Substitutions in an antibody Fv against the VlmS carrier domain

The target is the carrier domain of the nonribosomal peptide synthetase VlmS from Lecanicillium sp. The site is a patch of helices and loops where exposed hydrophobic side chains lie among acidic ones. Every structure and binding outcome described here is a computational prediction, not a measurement.

Target sequence: GSCRTTLGKVAADIFEMNVETLDWDMSFIQMGGDSILAIDFIVRCRDEGIWVDMMDLLTVDTLAELADSIDEQN

Starting Fv: VH: QVQLQESGPGLVKPSETLSLTCTVSGFSVSYGQWHWVRQAPGKGLEWLGVIGGKGVTIYNTPFTSRLTISVDTSKNQFSLKLSSVTAADTAVYYCARSVIGGFLHWGQGTLVTVSS VL: EIVLTQSPDFQSVTPKEKVTITCRASQSVEIYLHWYQQKPDQSPKLLIKHASELESGIPSRFSGSGSGTDFTLTINSLEAEDAATYYCQQSASALLTFGQGTKLEIK

Predicted complex (target, then binder):
Amino acid sequence: GSCRTTLGKVAADIFEMNVETLDWDMSFIQMGGDSILAIDFIVRCRDEGIWVDMMDLLTVDTLAELADSIDEQN
Amino acid sequence: QVQLQESGPGLVKPSETLSLTCTVSGFSVSYGQWHWVRQAPGKGLEWLGVIGGKGVTIYNTPFTSRLTISVDTSKNQFSLKLSSVTAADTAVYYCARSVIGGFLHWGQGTLVTVSS
Amino acid sequence: EIVLTQSPDFQSVTPKEKVTITCRASQSVEIYLHWYQQKPDQSPKLLIKHASELESGIPSRFSGSGSGTDFTLTINSLEAEDAATYYCQQSASALLTFGQGTKLEIK
């Protein structure tokens, strides 16, 4: 859905990688995320109008699943 | 439509392990965040913990040494084990699925009494 | 731990009145505050997500407001079926917590 573009851009920026090579089957934790980076991710997403809960970010199996869950809400 | 149903023994002796299973239908347990929440008689709701489909868990602080939440994808179930129970663990236990913004799907709840 | 304190603990209300329930967080939860209704012998039911977003299928007489530490659930014109216990819940922390509950009874 439309939120993948934003989530991908934010993740790529935070993890300093190319958005085109992002592995959507990895979780935030698998990419090297921690609670500090999670706060940054949430703030950047909020600035783009996307609300991500901390528990969801830390426990979702994949970024694809996170995106789908957010899109389901809309 | 997603449905959750708790099952397990309604009576557990002190010091033993409370064990419950939540059967999920209408959705794959592999894709979601699966919670246990309990409510002591006449009291409020208490979040116990969550498990994601790949097994990532977060447990509420008072329960980190006694609580295990696990997933069985072949049966489309997730489960709760709470060791070393006391009378304070007597409660209605709910399984629930969260979505962004809250707990949207809940089981009906099952009363577990801890008594000699 | 983020503690959520609801007020009042109990309120006796008359149909058609406006009812206001508050939830105060011990630290800012921004907008990550959700509201539930629980009727006797039933599971909780999600009413409001992210402080003010009404869940699909919930009557428009329910509304939520607030951010940071102070939040309000409002029932604009109370109906008899709204007699229940109401809980707030935060998801700003990975350790989720609920308020202690507010019980509404019909006068």

HC and LC mark the binder's heavy and light chains, numbered sequentially rather than by an antibody scheme. At the start, the HC covers target T59, D61 and the helix leading to Q73, the LC covers target W51 and D53, and both meet at target M55. Each round modifies the template, meaning the best design so far.

Problem 1. Is predicted binding to the target preserved, improved, or reduced following HC Y31K?

Solution. Greatly improved, and the variant becomes the template. In CDR-H1, the tyrosine only grazes target E65, while the lysine grazes both D61 and E65. A positive charge plausibly suits these acids even without a salt bridge. Elsewhere, HC K54 gains a hydrogen bond to target Q30, and the HC G32 backbone loses one to target E65.

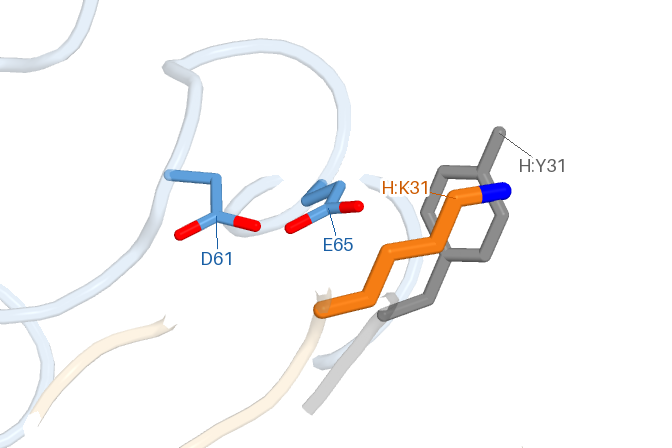
HC Y31K, with the old side chain in gray, the new one in orange, and target D61 and E65 in blue. These views use one predicted model apiece and draw its polar contacts as dashes; the description keeps to bonds found in a majority of the models.

Problem 2. Hypothetically, would HC S30E with HC G52L make this binder worse at binding the target or better?

Solution. Neither better nor worse in the prediction, so the template stays. HC S30 in CDR-H1 brushes target D61, whereas the glutamate has no lasting contact. HC G52 in CDR-H2 lies lightly against target T59 and D61, but the leucine rests on I39 and D40. The binder adopts a different pose, so this says little about whether leucine fits the original one.

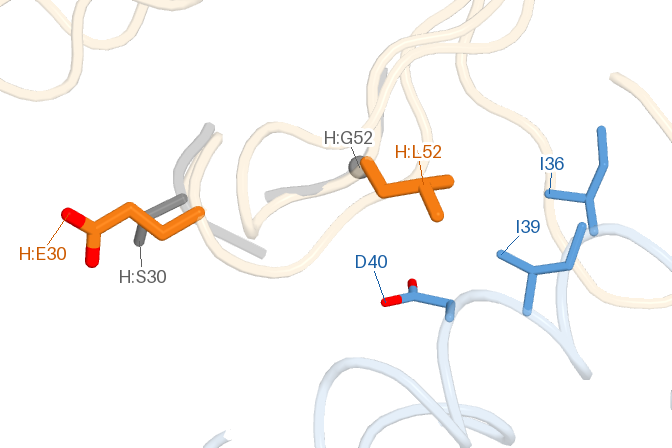
HC G52L and S30E with target I36, I39 and D40, the old binder laid onto the new pose.

Problem 3. Should HC G53Q go into affinity maturation?

Solution. No; it is predicted to undermine binding severely. This CDR-H2 glycine hydrogen-bonds to target D61 through its backbone, and the glutamine variant cannot be placed reliably on the target. A long side chain may crowd this close approach.

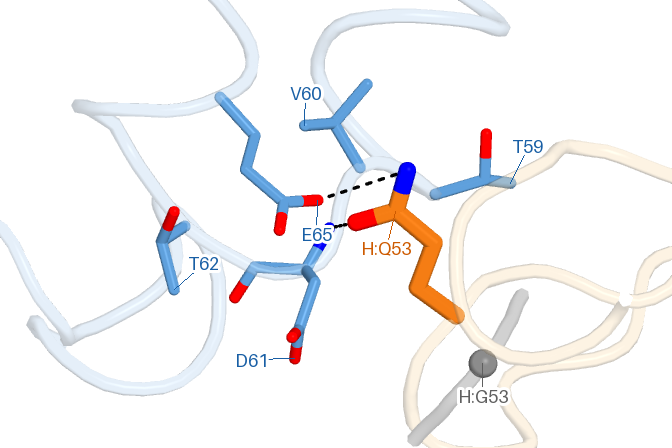
HC G53Q with target T59, V60, D61, T62 and E65.

Problem 4. Is the variant with HC G32K, HC I100N and LC Y32K expected to bind the target worse?

Solution. Yes, far worse. In the template, HC G32 skims target E65, HC I100 in CDR-H3 sits against target D56, S69 and Q73, and LC Y32 in CDR-L1 covers target W51, V52 and D53. The variant has no dependable pose. Trading two packing residues for polar ones is a likely cost, but no substitution is isolated.

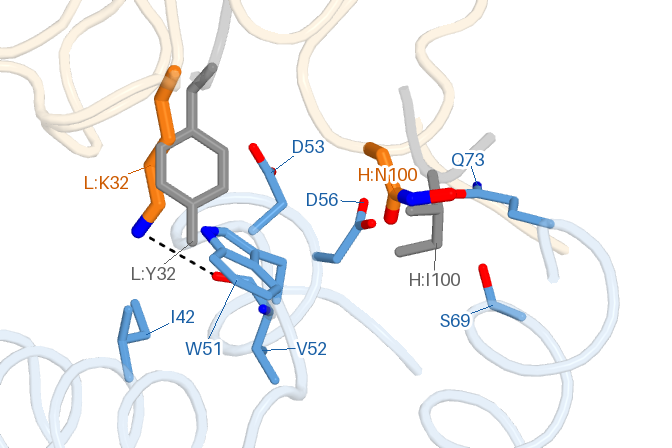
HC I100N and LC Y32K with target residues including W51, D53, D56 and S69.

Problem 5. Tell me whether the variant with HC K31Y, HC I100L and LC I31N gains or loses predicted affinity.

Solution. It loses a great deal, and its placement is uncertain. It undoes the lysine from round 1, reshapes the CDR-H3 side chain lying on target D56, S69 and Q73, and puts a polar amide where LC I31 meets target W51. The reversal probably contributes, while the share of the other two is unknown.

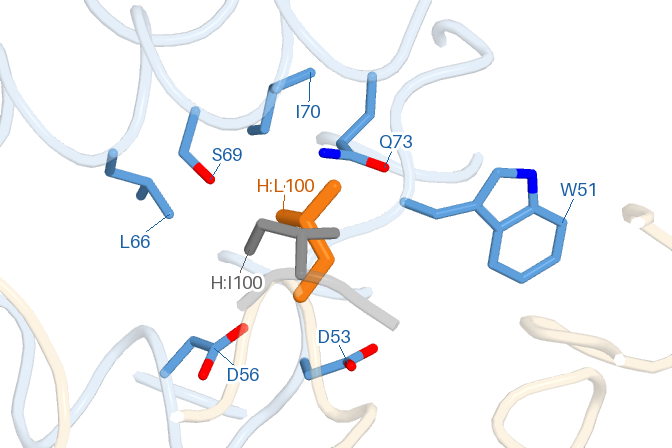
HC I100L with target residues including D56, S69, I70 and Q73.

Problem 6. Is modelled binding preserved, improved, or reduced following HC H35S and LC I31A?

Solution. Improved, and both substitutions enter the template. HC H35 in CDR-H1 leans on target M55, a contact the serine gives up, while the alanine in CDR-L1 still reaches target W51. Elsewhere, HC R97 gains a salt bridge to target E72, HC V56 settles on target T59, and HC I100 reaches target W51. HC Q33 leaves target M55, and HC K54 loses hydrogen bonds to the backbone of target D25 and D61. Smaller side chains may let the Fv seat itself differently, though neither can be credited alone.

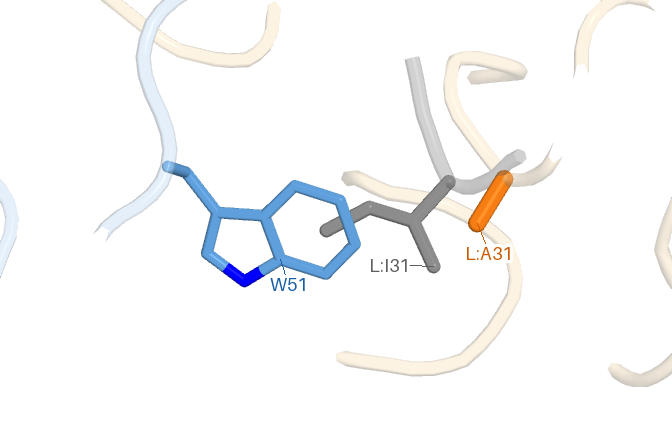
LC I31A with target W51.

Problem 7. Hypothetically, would HC G52S, HC G53S and LC E55Q make binding worse or better?

Solution. Better, by prediction, and all three join the template. The two CDR-H2 glycines make only glancing contact with target D61, whereas each serine hydrogen-bonds to it. Small hydroxyl groups are natural partners for a carboxylate. LC position 55 in CDR-L2 has no stable contact before or after, although removing its negative charge could suit an acidic target. This round does not separate those effects.

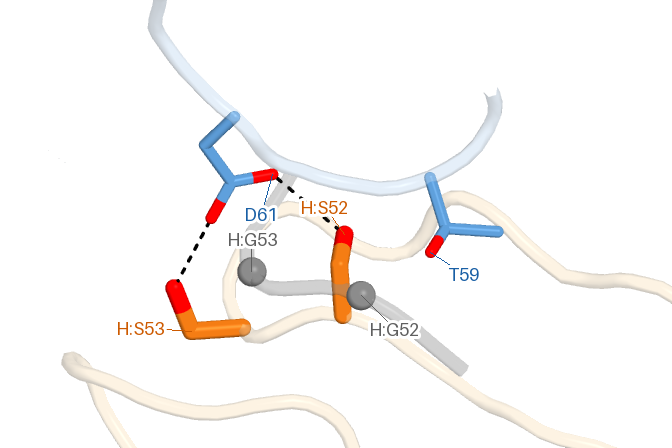
HC G52S and G53S with target T59 and D61.

Problem 8. Should HC I100F, LC K49M and LC H50F go into affinity maturation?

Solution. No; together they sharply weaken computed binding, and no trustworthy pose emerges. HC I100 nestles among target W51, D56, S69 and I70, where a phenyl ring may be too bulky. The framework residue LC K49 hydrogen-bonds to target Q73, and LC H50 in CDR-L2 to target D53. Neither replacement side chain can donate such a bond.

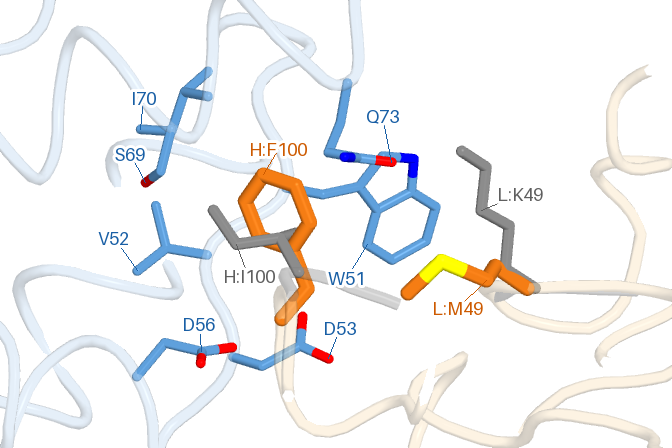
HC I100F and LC K49M laid onto the template's pose, with target residues including W51, D56 and Q73.

Problem 9. Is the HC V50L variant predicted to bind the target worse?

Solution. Yes, much worse. The CDR-H2 valine presses against target M55, and with leucine the complex is no longer modelled with confidence. Both residues are hydrophobic, which suggests that size or branching matters here.

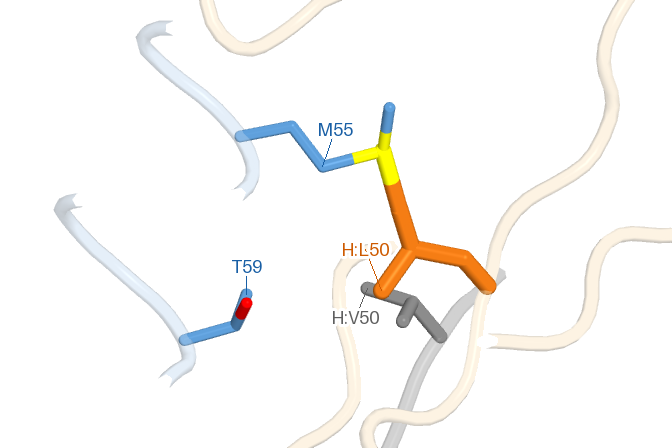
HC V50L with target M55 and T59.

Problem 10. Tell me whether the LC Y32R variant gains or loses affinity for the target.

Solution. It loses predicted affinity by a wide margin. The tyrosine lies across target I42, W51 and D53. Arginine keeps the W51 contact, hydrogen-bonds to the V52 backbone and forms a salt bridge with D53, but comes close to the positive target R46. HC G101 and LC H50 lose their hydrogen bonds to target D53, while HC S52 gains one to the target T59 backbone. Repulsion and the disturbed bonding around D53 probably outweigh the gains.

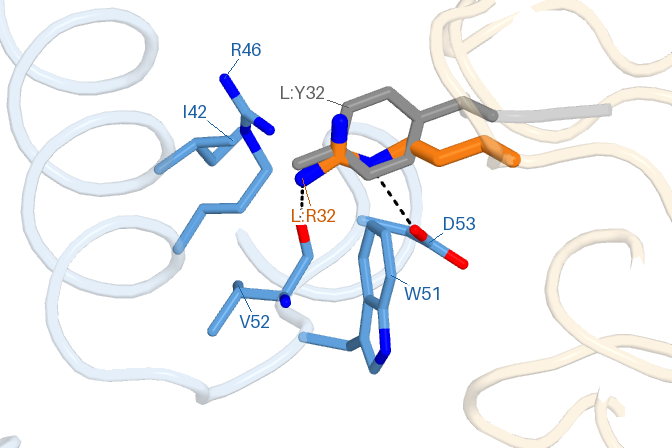
LC Y32R with target I42, R46, W51, V52 and D53.

Problem 11. Is predicted binding preserved, improved, or reduced following HC S98Q, HC I100K and LC Y32F?

Solution. Strongly reduced, with no reliable pose. In CDR-H3, glutamine enlarges a residue that just reaches target M55 and D56, and lysine puts a charge where isoleucine meets the hydrophobic target W51 and I70. The LC ring also loses its hydroxyl. Any of these could contribute.

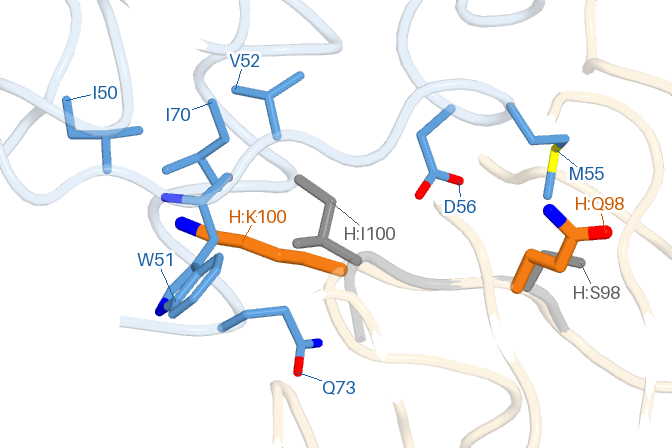
HC I100K and S98Q laid onto the template's pose, with target residues including W51, M55, D56 and I70.

Problem 12. Would HC K54L, HC V99I and HC L104F be expected to make binding worse or better?

Solution. Far worse. HC K54 in CDR-H2 lies against target D61 and bonds to it through its own backbone. In CDR-H3, HC V99 rests on target Q73, which HC L104 only brushes. Lost charge near D61 or extra bulk near Q73 might be responsible, but the variant's pose is too uncertain to tell.

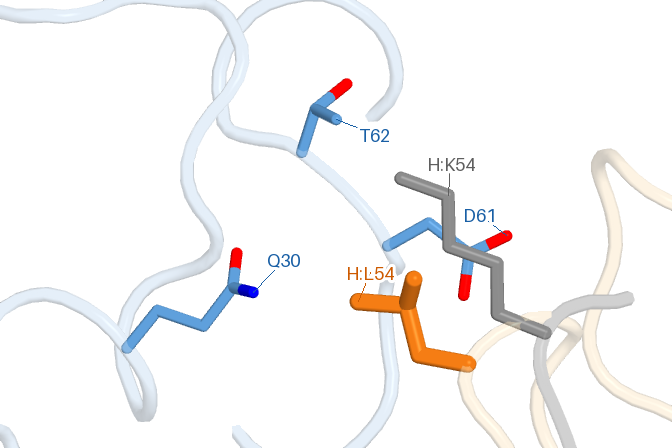
HC K54L with target Q30, D61 and T62.

Problem 13. Should HC I100G and LC Y32F go into affinity maturation?

Solution. No; the pair is predicted to undermine binding badly. Glycine gives up the isoleucine's packing against target W51, D56, S69 and I70 for a backbone hydrogen bond to D56. The HC G101 backbone switches from target D53 to D56, and LC K49 loses its bond to target Q73. Phenylalanine keeps the tyrosine's packing partners and adds target V52, so the missing isoleucine is the likelier cause, though it is not tested alone.

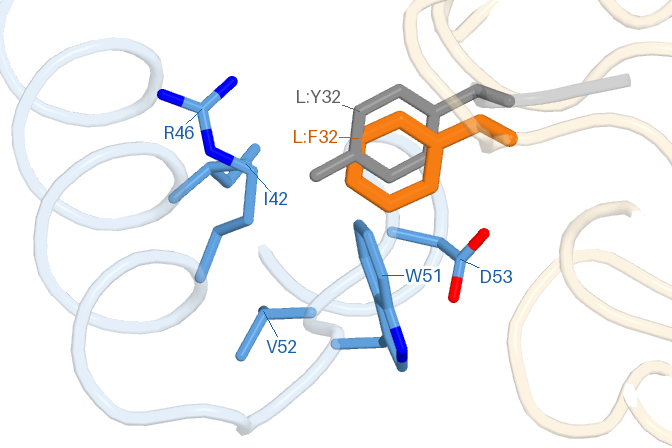
LC Y32F with target I42, R46, W51, V52 and D53.

Problem 14. Is the HC K54R variant expected to bind the target worse?

Solution. Yes, worse. Arginine retains the lysine's charge, its packing and its backbone hydrogen bond with target D61, and adds a bond to that residue's backbone. The contacts do not explain the decline.

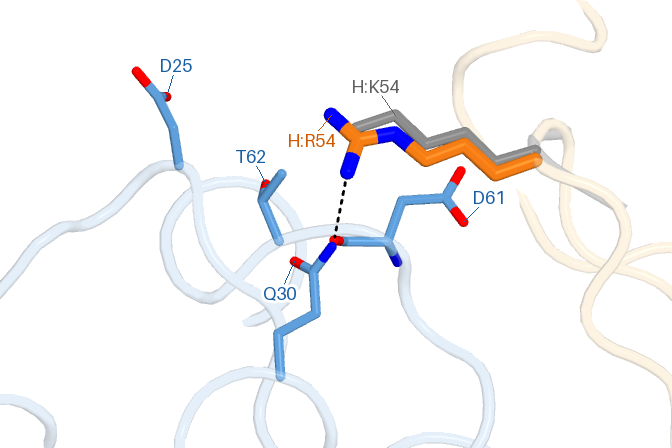
HC K54R with target D25, Q30, D61 and T62.

Problem 15. Tell me whether the variant with HC V99S and LC Y32R gains or loses computed affinity.

Solution. It loses heavily and finds no convincing pose. Serine removes the hydrophobic side chain resting on target Q73, and arginine replaces the ring over target I42, W51 and D53. Round 10 suggests that the arginine could be enough to account for this.

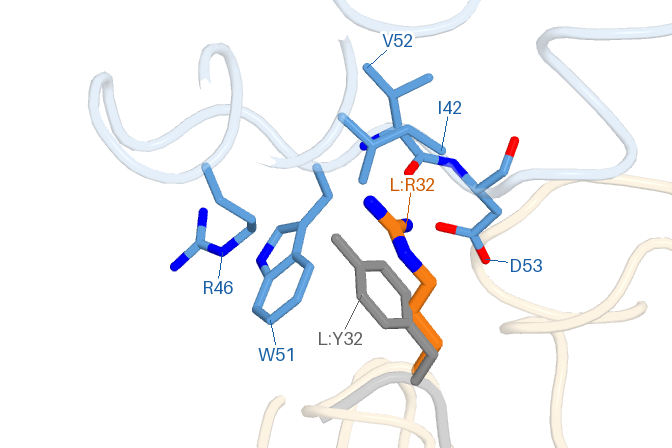
LC Y32R laid onto the template's pose, with target residues including I42, R46, W51 and D53.

Problem 16. Is modelled binding preserved, improved, or reduced following HC V50Y, LC S93L and LC A94Y?

Solution. Greatly reduced, and the binder's position is unresolved. In the template, HC V50 and LC A94 of CDR-L3 both sit against target M55, while LC S93 skims target M54. All three replacements are larger, so crowding is a reasonable inference, consistent with round 9.

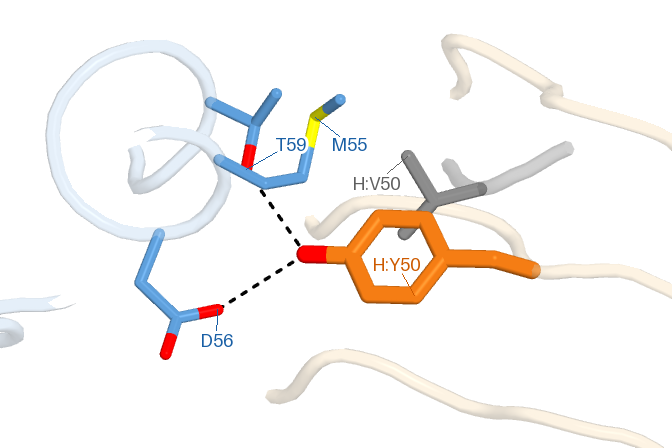
HC V50Y with target M55, D56 and T59.

The best design overall comes from round 7 and is predicted to bind far better than the start, with a confidently modelled interface. It carries HC Y31K, H35S, G52S and G53S, together with LC I31A and E55Q.

Final Fv: VH: QVQLQESGPGLVKPSETLSLTCTVSGFSVSKGQWSWVRQAPGKGLEWLGVISSKGVTIYNTPFTSRLTISVDTSKNQFSLKLSSVTAADTAVYYCARSVIGGFLHWGQGTLVTVSS VL: EIVLTQSPDFQSVTPKEKVTITCRASQSVEAYLHWYQQKPDQSPKLLIKHASELQSGIPSRFSGSGSGTDFTLTINSLEAEDAATYYCQQSASALLTFGQGTKLEIK

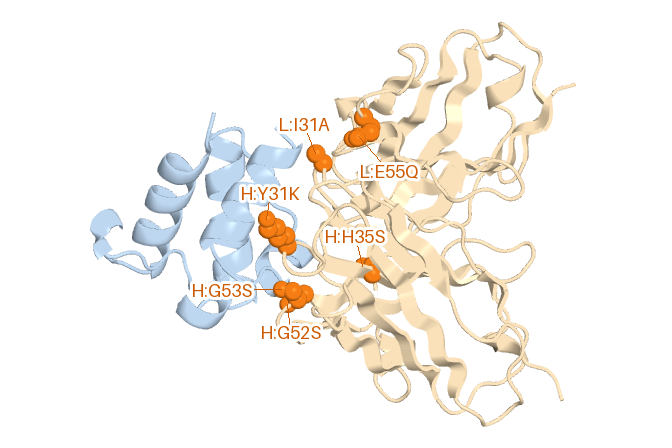
The whole final complex, with the target in pale blue, the binder in pale orange, and side chains that differ from the start as orange spheres.

Against this target, the predictions favor positive charge and small hydrogen-bond donors facing the acidic residues. Lysine at HC 31, near target D61 and E65, is the one gain traced to a single substitution. Serines at HC 52 and 53 and lysine at HC 54 engage target D61, HC R97 pairs with target E72, and LC K49 bonds to target Q73. Target D53 is held by LC H50, LC S91 and the HC G101 backbone.

For packing, they favor closely sized side chains: isoleucine at HC 100 against target W51 and I70, tyrosine at LC 32 over target I42 and W51, and HC V50, LC A94 and LC L96 around target M55. HC V56 and I58 cover target T59, and small residues suffice at HC 35 and LC 31. The predictions disfavor extra bulk around target M55, glutamine at HC 53, arginine at HC 54, and positive charge at LC 32 beside target R46. Every variant that replaces HC I100 also fares far worse, although always alongside other substitutions.